# Nanobody changes against a Fervidicoccus NifU family protein

Target, a NifU family protein from Fervidicoccus: MRTEEIFEKAREEYNKYRDPEARAEIVEVDEGKGEAVIKIEGSFCRTCGVDDWIDDFKYVLEDLGVKAKIVEYEIYHERDEAKARFRIEIPKK

Starting nanobody, numbered sequentially along the chain: QVQLVESGGGLVQAGGSLRLSCAASGRTDRIRAMGWFRQAPGKEREIVGAISWKRGRTYYADSVRGRVTISRDYAQNTVYLQMNSLKPEDTAVYYCAAARYGAYLIGRNPDDADYWGQGTQVTVSS

Predicted structure:
């Protein structure tokens, strides 16, 4: 399964239970690094638990069977938006 | 797959203190938040507070703020609820809950908890 496909499944799963408080969209995918930039929009940006909402995307990735880490993220409070870069490693047999 | 077992409930006089424990067992690697809810007779289940498992971020309902403390023992997969200055209106069944996603349990929606304990009765007499 390619990097883009994994992130698309994660996006769908993330949004299923969190929209409209938080909705994730894929901004870009780097297949060579196994990375993607995810934009997360919603009212969650006005809460003190923003980190937990970003962590949850990582947990969705992990539940799909990959290793995942948050490379970096930034919060844009004026737009109720966060952008986060995730890196995955797909386990080999 | 996850079992939650509460303990520490009982009868206590108003102004007293009580400490509840909840031990998680089974596939605990998927637990990313734990918390406490309560349900008084004739009322809906309401959050008392929650803790994100890895970060340790805590949340408390306004009705108990300043009177309760949630802590965890990460190695034993156990969460605690220390309740002080107890009032008769704190009388309820207290439930431990756990979730695969921290934001939803901290967001206070009981429908998003993945696992529930059986509950433990706390009775506060005047």
């Amino acid at each position: 399964m390619r990097t883009e496909e994994i992130f698309e499944k994660a996006r769908e799963e993330y949004n299923k239970y969190r929209d409209p408080e938080a909705r994730a969209e894929i901004v870009e995918v780097d297949e060579g690094k196994g990375e993607a930039v995810i934009k997360i929009e919603g009212s969650f940006c006005r809460t003190c638990g923003v980190d937990d909402w970003i962590d949850d995307f990582k947990y969705v990735l992990e539940d799909l069977g990959v290793k995942a880490k948050i490379v970096e993220y930034e919060i844009y409070h004026e737009r109720d938006e966060a952008k986060a870069r995730f890196r995955i490693e797909i386990p080999k047999k | 797959q996850v079992q939650l077992v509460e303990s520490g409930g009982g009868l206590v006089q108003a102004g007293g203190s009580l400490r509840l424990s909840c031990a998680a067992s089974g596939r605990t690697d998927r637990i990313r938040a734990m918390g406490w809810f309560r349900q008084a007779p004739g009322k809906e289940r309401e959050i008392v507070g929650a803790i994100s498992w890895k970060r340790g971020r805590t949340y408390y309902a306004d009705s108990v703020r300043g009177r309760v403390t949630i802590s965890r023992d990460y190695a034993q997969n156990t969460v605690y609820l220390q309740m002080n200055s107890l009032k008769p209106e704190d009388t309820a069944v207290y439930y431990c809950a756990a979730a695969r996603y921290g934001a939803y349990l901290i967001g206070r929606n009981p429908d998003d908890a993945d696992y529930w304990g059986q509950g433990t009765q706390v009775t506060v007499s005047s």

All structures and effects described here come from computational prediction, and none has been measured.

## 1. Candidate p.Tyr104Lys

Tyr104, in the binder's CDR3, lies against the target's Tyr17 and Arg18 and hydrogen-bonds to their backbone. Replacing it with lysine is predicted to be harmless. Lys104 keeps those neighbours, reaches target Trp53 and forms a salt bridge with Glu21. Losing the backbone bonds and binder Arg57's bridge to Asp51 may cancel the gain. The starting design remains the parent sequence.

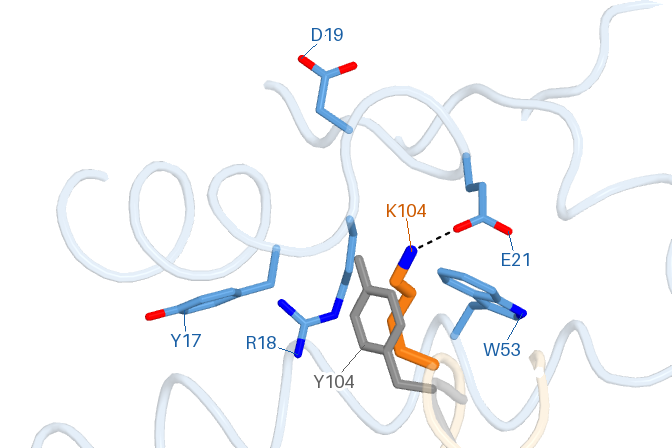
The p.Tyr104Lys change near Tyr17, Arg18 and Glu21, with the old side chain gray, the new one orange and target residues blue. Each close-up shows one of several predicted models, with close polar atoms joined by dashes; some don't hold up in repeat predictions, and the text doesn't count them.

## 2. Candidate p.Lys54Arg

In CDR2, Lys54 sits close to a like charge, the target's Lys58. With arginine here, predicted binding is improved. Arg54 is still near Lys58, but it also meets target Tyr59 and pairs with Glu62, plausibly thanks to its longer reach and flat guanidinium group. This becomes the parent sequence.

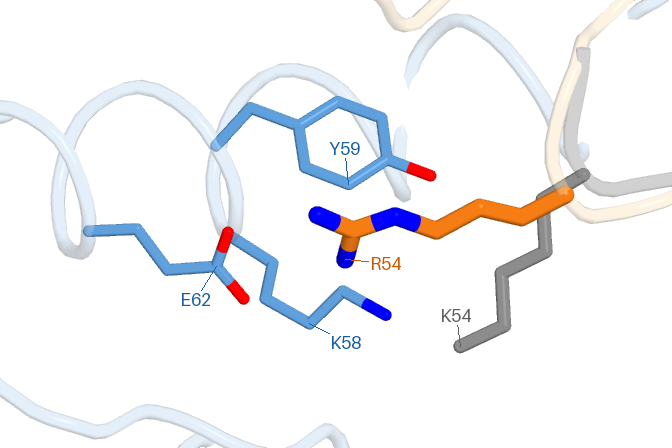
The p.Lys54Arg change with target Lys58, Tyr59 and Glu62.

## 3. Candidate p.Gly102Tyr

Gly102 of CDR3 offers only a backbone hydrogen bond to target Asp56. The tyrosine candidate is predicted to bind more tightly. That bond survives, and the ring settles against Asp52 and Trp53 of the target helix, probably covering surface that glycine leaves bare. Binder Ser52 and Arg55 also gain polar contacts in this acidic region, although Tyr104 leaves Arg18. The change is kept.

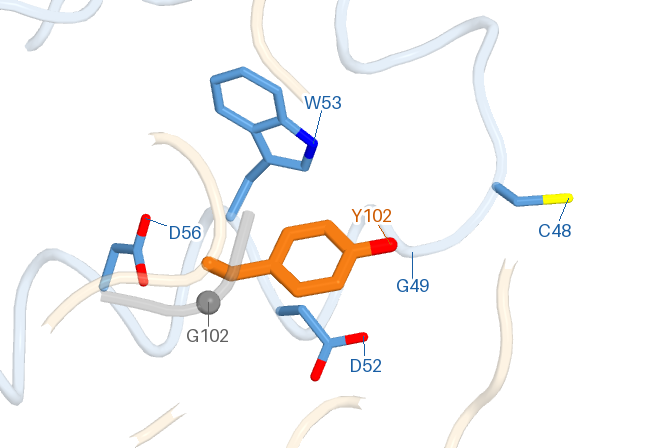
The p.Gly102Tyr change with target Asp52, Trp53 and Asp56.

## 4. Candidate p.Arg57Thr

Arg57 in CDR2 forms salt bridges with target Asp51 and Asp52. Predicted affinity is higher with threonine, which simply hydrogen-bonds to Asp52. Binder Arg55 already serves these aspartates, so a short polar neighbour may fit better than another long cation. Thr57 joins the parent sequence.

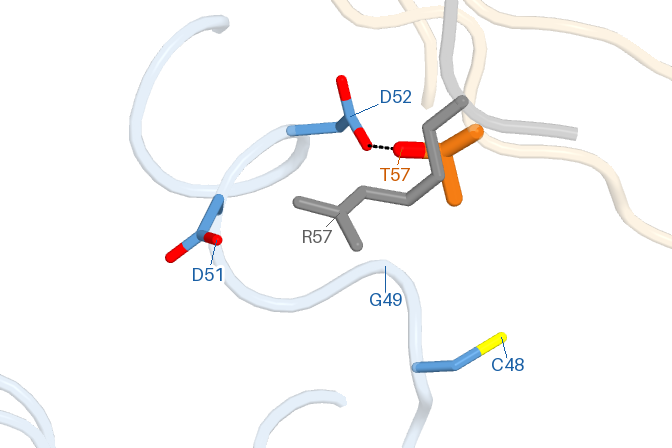
The p.Arg57Thr change beside target Asp51 and Asp52.

## 5. Candidate p.Arg30Thr

From CDR1, Arg30 rests against target Asp63 in a salt bridge. Threonine leaves predicted binding essentially unchanged, despite making no lasting contact. The bridge seems to be worth little, perhaps because solvent competes for it. The parent sequence stands.

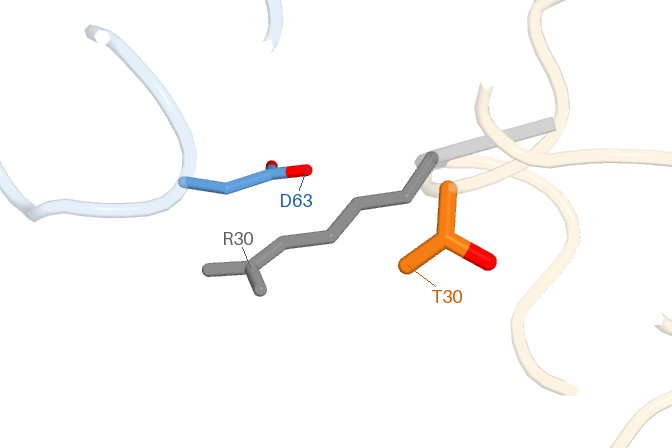
The p.Arg30Thr change near target Asp63.

## 6. Candidate p.Tyr102Leu

Binder Tyr102 covers target Asp52 and Trp53 while its backbone bonds to Asp56. Leucine is predicted to be harmful. It keeps Asp52 and the backbone bond but misses Trp53, and neighbouring Tyr101 loses Asp56. The binder's own Tyr59 picks up target Cys48 and Asp52, apparently without compensating. Tyrosine stays.

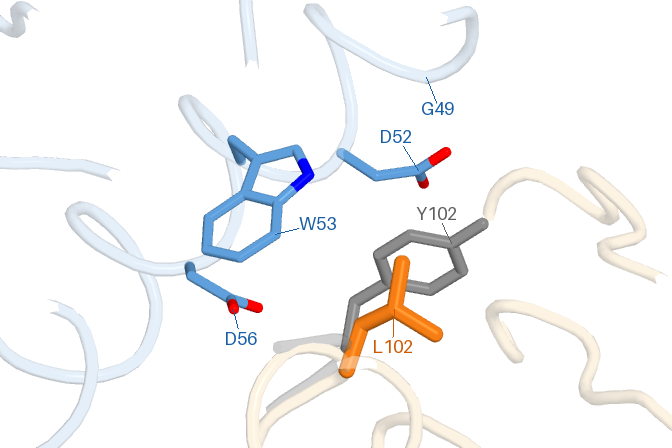
The p.Tyr102Leu change with target Asp52, Trp53 and Asp56.

## 7. Candidate p.Arg30Leu

Leucine now replaces the CDR1 arginine that pairs with target Asp63. The change is predicted to be harmless. Leu30 finds no steady partner, and binder Arg108 loses its hydrogen bond to the target's Asp19 backbone. Position 30 again looks dispensable, and the parent sequence keeps arginine.

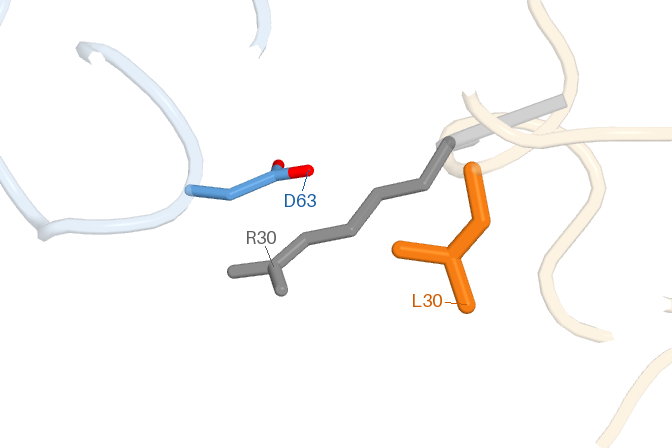
The p.Arg30Leu change near target Asp63.

## 8. Candidate p.Arg55Ser

Arg55 of CDR2 stretches across target Asp51, Asp52 and Asp55, making salt bridges with Asp51 and Asp55. With serine, the candidate is predicted to bind more weakly. Only a hydrogen bond to Asp52 remains, suggesting that this acidic cluster needs the arginine's charge and reach. Arg55 is retained.

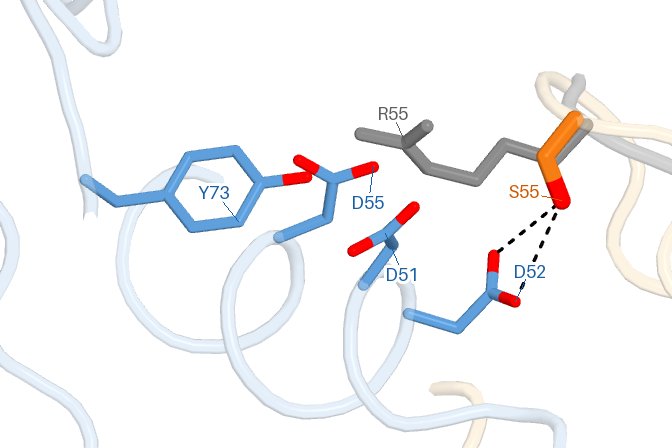
The p.Arg55Ser change among target Asp51, Asp52 and Asp55.

## 9. Candidate p.Tyr101Phe

In CDR3, Tyr101 nestles among target Arg18, Asp56, Tyr59, Val60 and Asp63, hydrogen-bonding to the last. Predicted binding is about unchanged with phenylalanine. The ring keeps all its partners except Asp63, so the hydroxyl appears to add little. The parent sequence is left as it is.

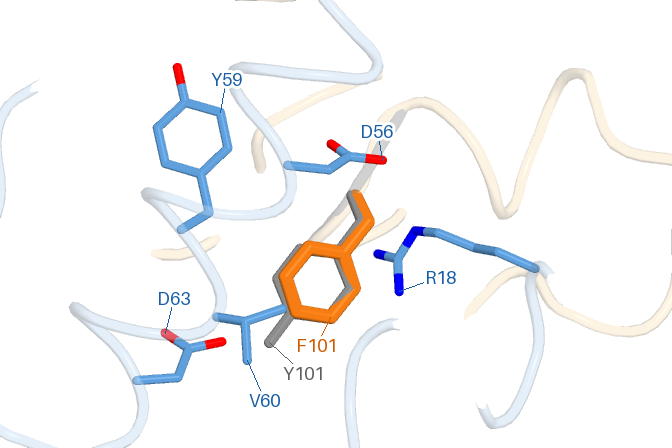
The p.Tyr101Phe change with target Tyr59, Val60 and Asp63.

## 10. Candidate p.Tyr101Met with p.Tyr102Glu

These adjacent CDR3 tyrosines together cover the target helix from Asp52 to Asp63. Replacing both is predicted to be severely harmful, and the complex can no longer be modelled reliably. Removing the rings and bringing a carboxylate near Asp52 and Asp56 could each contribute, but the effects cannot be separated. Neither change is kept.

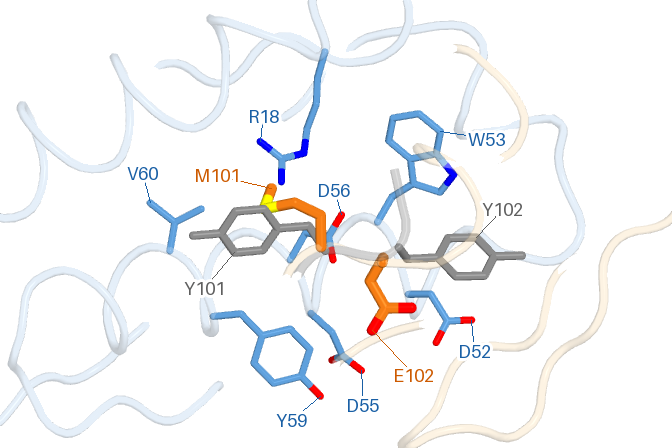
The p.Tyr101Met and p.Tyr102Glu variant laid onto the earlier pose, near target Asp52, Trp53, Asp56 and Tyr59.

## 11. Candidate p.Tyr101Thr

Here Tyr101 alone changes, in its site beside target Tyr59 and Val60. Predicted affinity is much lower. Thr101 touches Asp56 and hydrogen-bonds to Arg18 but loses Tyr59, Val60 and Asp63. Elsewhere, binder Tyr104 gains a bond to Glu13 and Arg108 loses its bond to Asp19. Since phenylalanine is tolerated, the ring's bulk is probably what matters. Tyr101 stays.

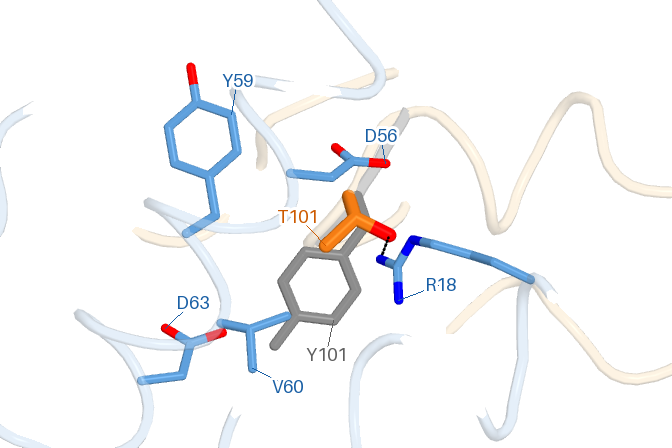
The p.Tyr101Thr change with target Arg18, Asp56, Tyr59 and Val60.

## 12. Candidate p.Arg54Lys with p.Tyr102Arg

In the parent sequence, Arg54 now only lies near target Lys58, while Tyr102 covers Asp52 and Trp53. Together the changes reduce predicted binding. Lys54 just grazes target Tyr59. Arg102 keeps Asp52 and the backbone bond but misses Trp53, and Tyr101 loses Asp56. Either change could be responsible, and both are dropped.

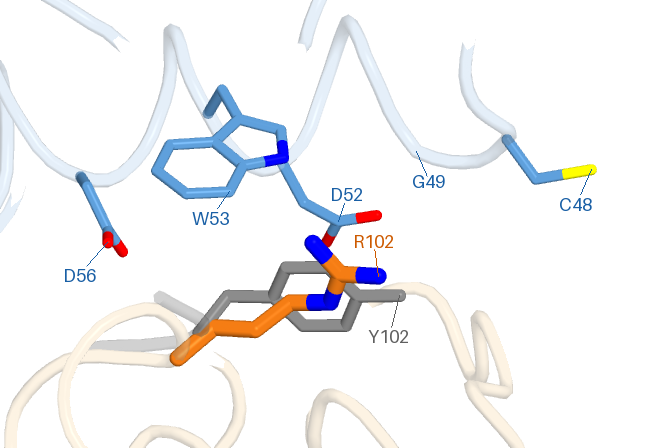
The p.Tyr102Arg change with target Asp52, Trp53 and Asp56.

## 13. Candidate p.Ile106Val

Ile106 in CDR3 leans on target Trp53. Valine, shorter by a carbon, is predicted to be helpful. It still touches Trp53, while binder Arg108 loses its bond to the Asp19 backbone, so the contacts do not explain the gain. Val106 enters the parent sequence.

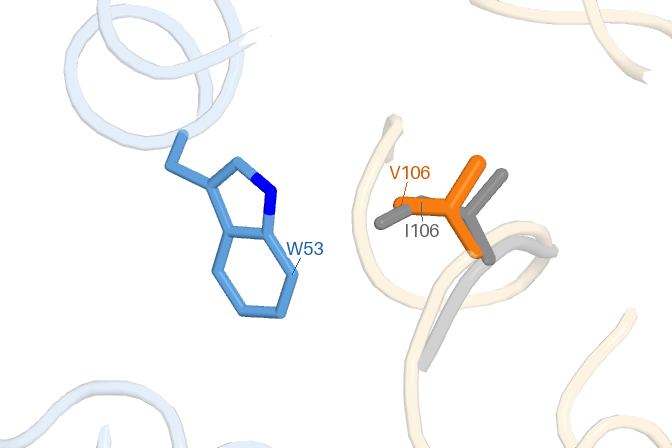
The p.Ile106Val change against target Trp53.

## 14. Candidate p.Arg108Leu

Arg108 of CDR3 lies along target Glu21 and hydrogen-bonds to it through the binder backbone. Predicted affinity is lower with leucine, although these contacts persist. Losing positive charge near an acidic loop may be the reason, and binder Arg54 also moves close to target Lys58. Arginine is retained.

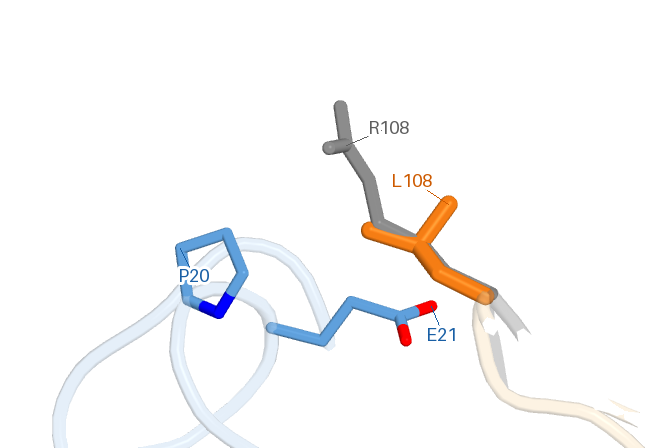
The p.Arg108Leu change beside target Pro20 and Glu21.

## 15. Candidate p.Tyr102Leu

This change returns with Val106 in place, where Tyr102 touches target Gly49, Asp52 and Trp53. Predicted binding is greatly reduced. Leu102 loses Gly49 and Trp53, Tyr101 loses Asp56, and Val106 also comes off Trp53, despite new contacts from binder Arg54, Arg55 and Tyr59. The tyrosine may help seat the surrounding loop, and it stays.

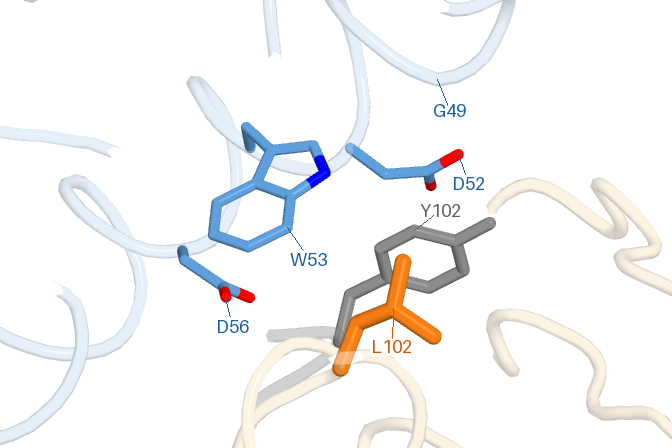
The p.Tyr102Leu change with target Gly49, Asp52 and Trp53.

## 16. Candidate p.Tyr104Ser

By now, binder Tyr104 touches only target Tyr17. Serine is predicted to be harmless, though it has no persistent contact. As with lysine earlier, this suggests that the ring contributes little. The parent sequence carries on unaltered.

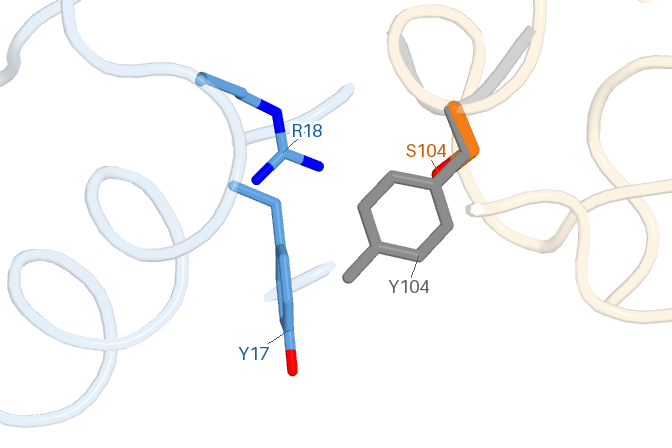
The p.Tyr104Ser change near target Tyr17 and Arg18.

## 17. Candidate p.Tyr102Leu with p.Tyr104Leu

Leucines replace Tyr102, over target Gly49, Asp52 and Trp53, and Tyr104, beside Tyr17. This candidate is predicted to bind more weakly. Leu104 holds Tyr17, but Leu102 misses Gly49 and Trp53. Binder Tyr101 loses Arg18 and Asp56, and Arg108 loses its backbone bond to Glu21. Leu102 is the likely cause, given its effect alone. Neither change is adopted.

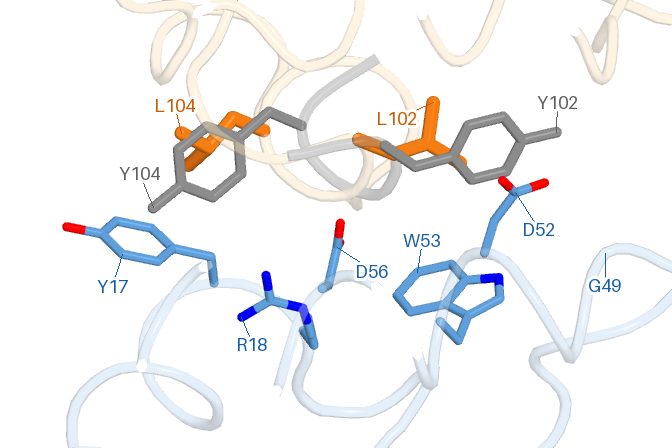
The p.Tyr102Leu and p.Tyr104Leu changes with target Tyr17, Asp52 and Trp53.

## 18. Candidate p.Tyr102Phe

This change removes just the hydroxyl from the binder ring that spans target Gly49, Asp52 and Trp53. It is predicted to be harmful. Phe102 keeps Asp52, Trp53 and the backbone bond to Asp56, losing only Gly49. An aromatic ring alone seems insufficient, and the hydroxyl may complete the fit. Tyr102 remains.

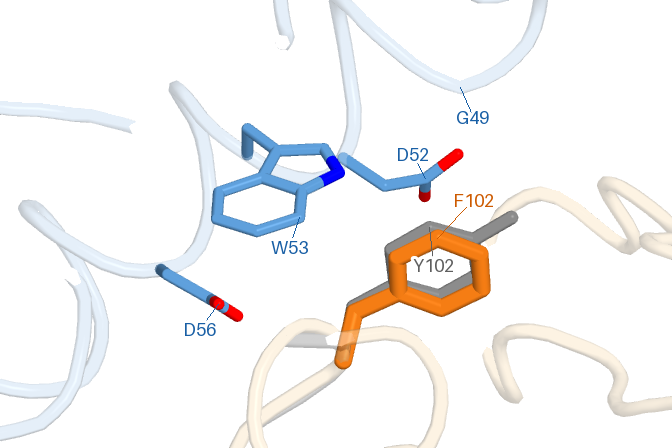
The p.Tyr102Phe change with target Gly49, Asp52 and Trp53.

## 19. Candidate p.Asp29Glu with p.Asp111Gly

Neither Asp29 in CDR1 nor Asp111 in CDR3 has a steady target partner. With both changed, predicted binding is improved. Glu29 still makes no lasting contact, and Gly111 only brushes target Tyr17, which explains little. Less negative charge or a more flexible loop might help, but neither change can be credited alone. Both are kept.

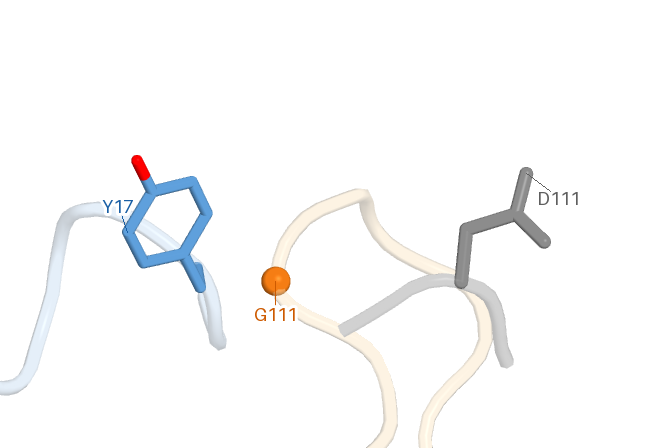
The p.Asp111Gly change near target Tyr17, with the old binder laid onto the new pose.

## The final design

The best design combines p.Asp29Glu, p.Lys54Arg, p.Arg57Thr, p.Gly102Tyr, p.Ile106Val and p.Asp111Gly. Its interface is modelled with confidence, and it is predicted to bind much more tightly than the starting nanobody.

Final sequence: QVQLVESGGGLVQAGGSLRLSCAASGRTERIRAMGWFRQAPGKEREIVGAISWRRGTTYYADSVRGRVTISRDYAQNTVYLQMNSLKPEDTAVYYCAAARYYAYLVGRNPGDADYWGQGTQVTVSS

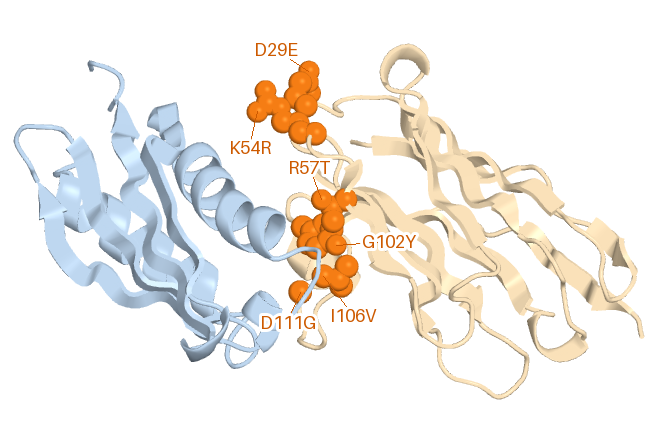
The whole final complex, with the target pale blue, the binder pale orange and side chains that differ from the start as orange spheres.

## What the target wants

The predictions favor aromatic CDR3 residues along the target's acidic helix. Binder position 101 needs a ring, tyrosine or phenylalanine, against target Tyr59 and Val60. Position 102 specifically favors tyrosine over Asp52 and Trp53, with backbone bonds from binder residues 102 and 103 to Asp56. Valine is preferred to isoleucine at 106.

Around this core, they favor arginine at 55 for the aspartate cluster, threonine at 57, and arginine at 108 beside target Glu21. Arginine also does better than lysine at 54, although its bridge to Glu62 does not persist. Binder Arg32 pairs with Glu62 and Asp63 but is untested, while positions 30 and 104 tolerate varied side chains.

The changes to avoid, on these predictions, are a small residue at 101, replacing Tyr102, and exchanging Arg55 or Arg108 for a shorter neutral side chain.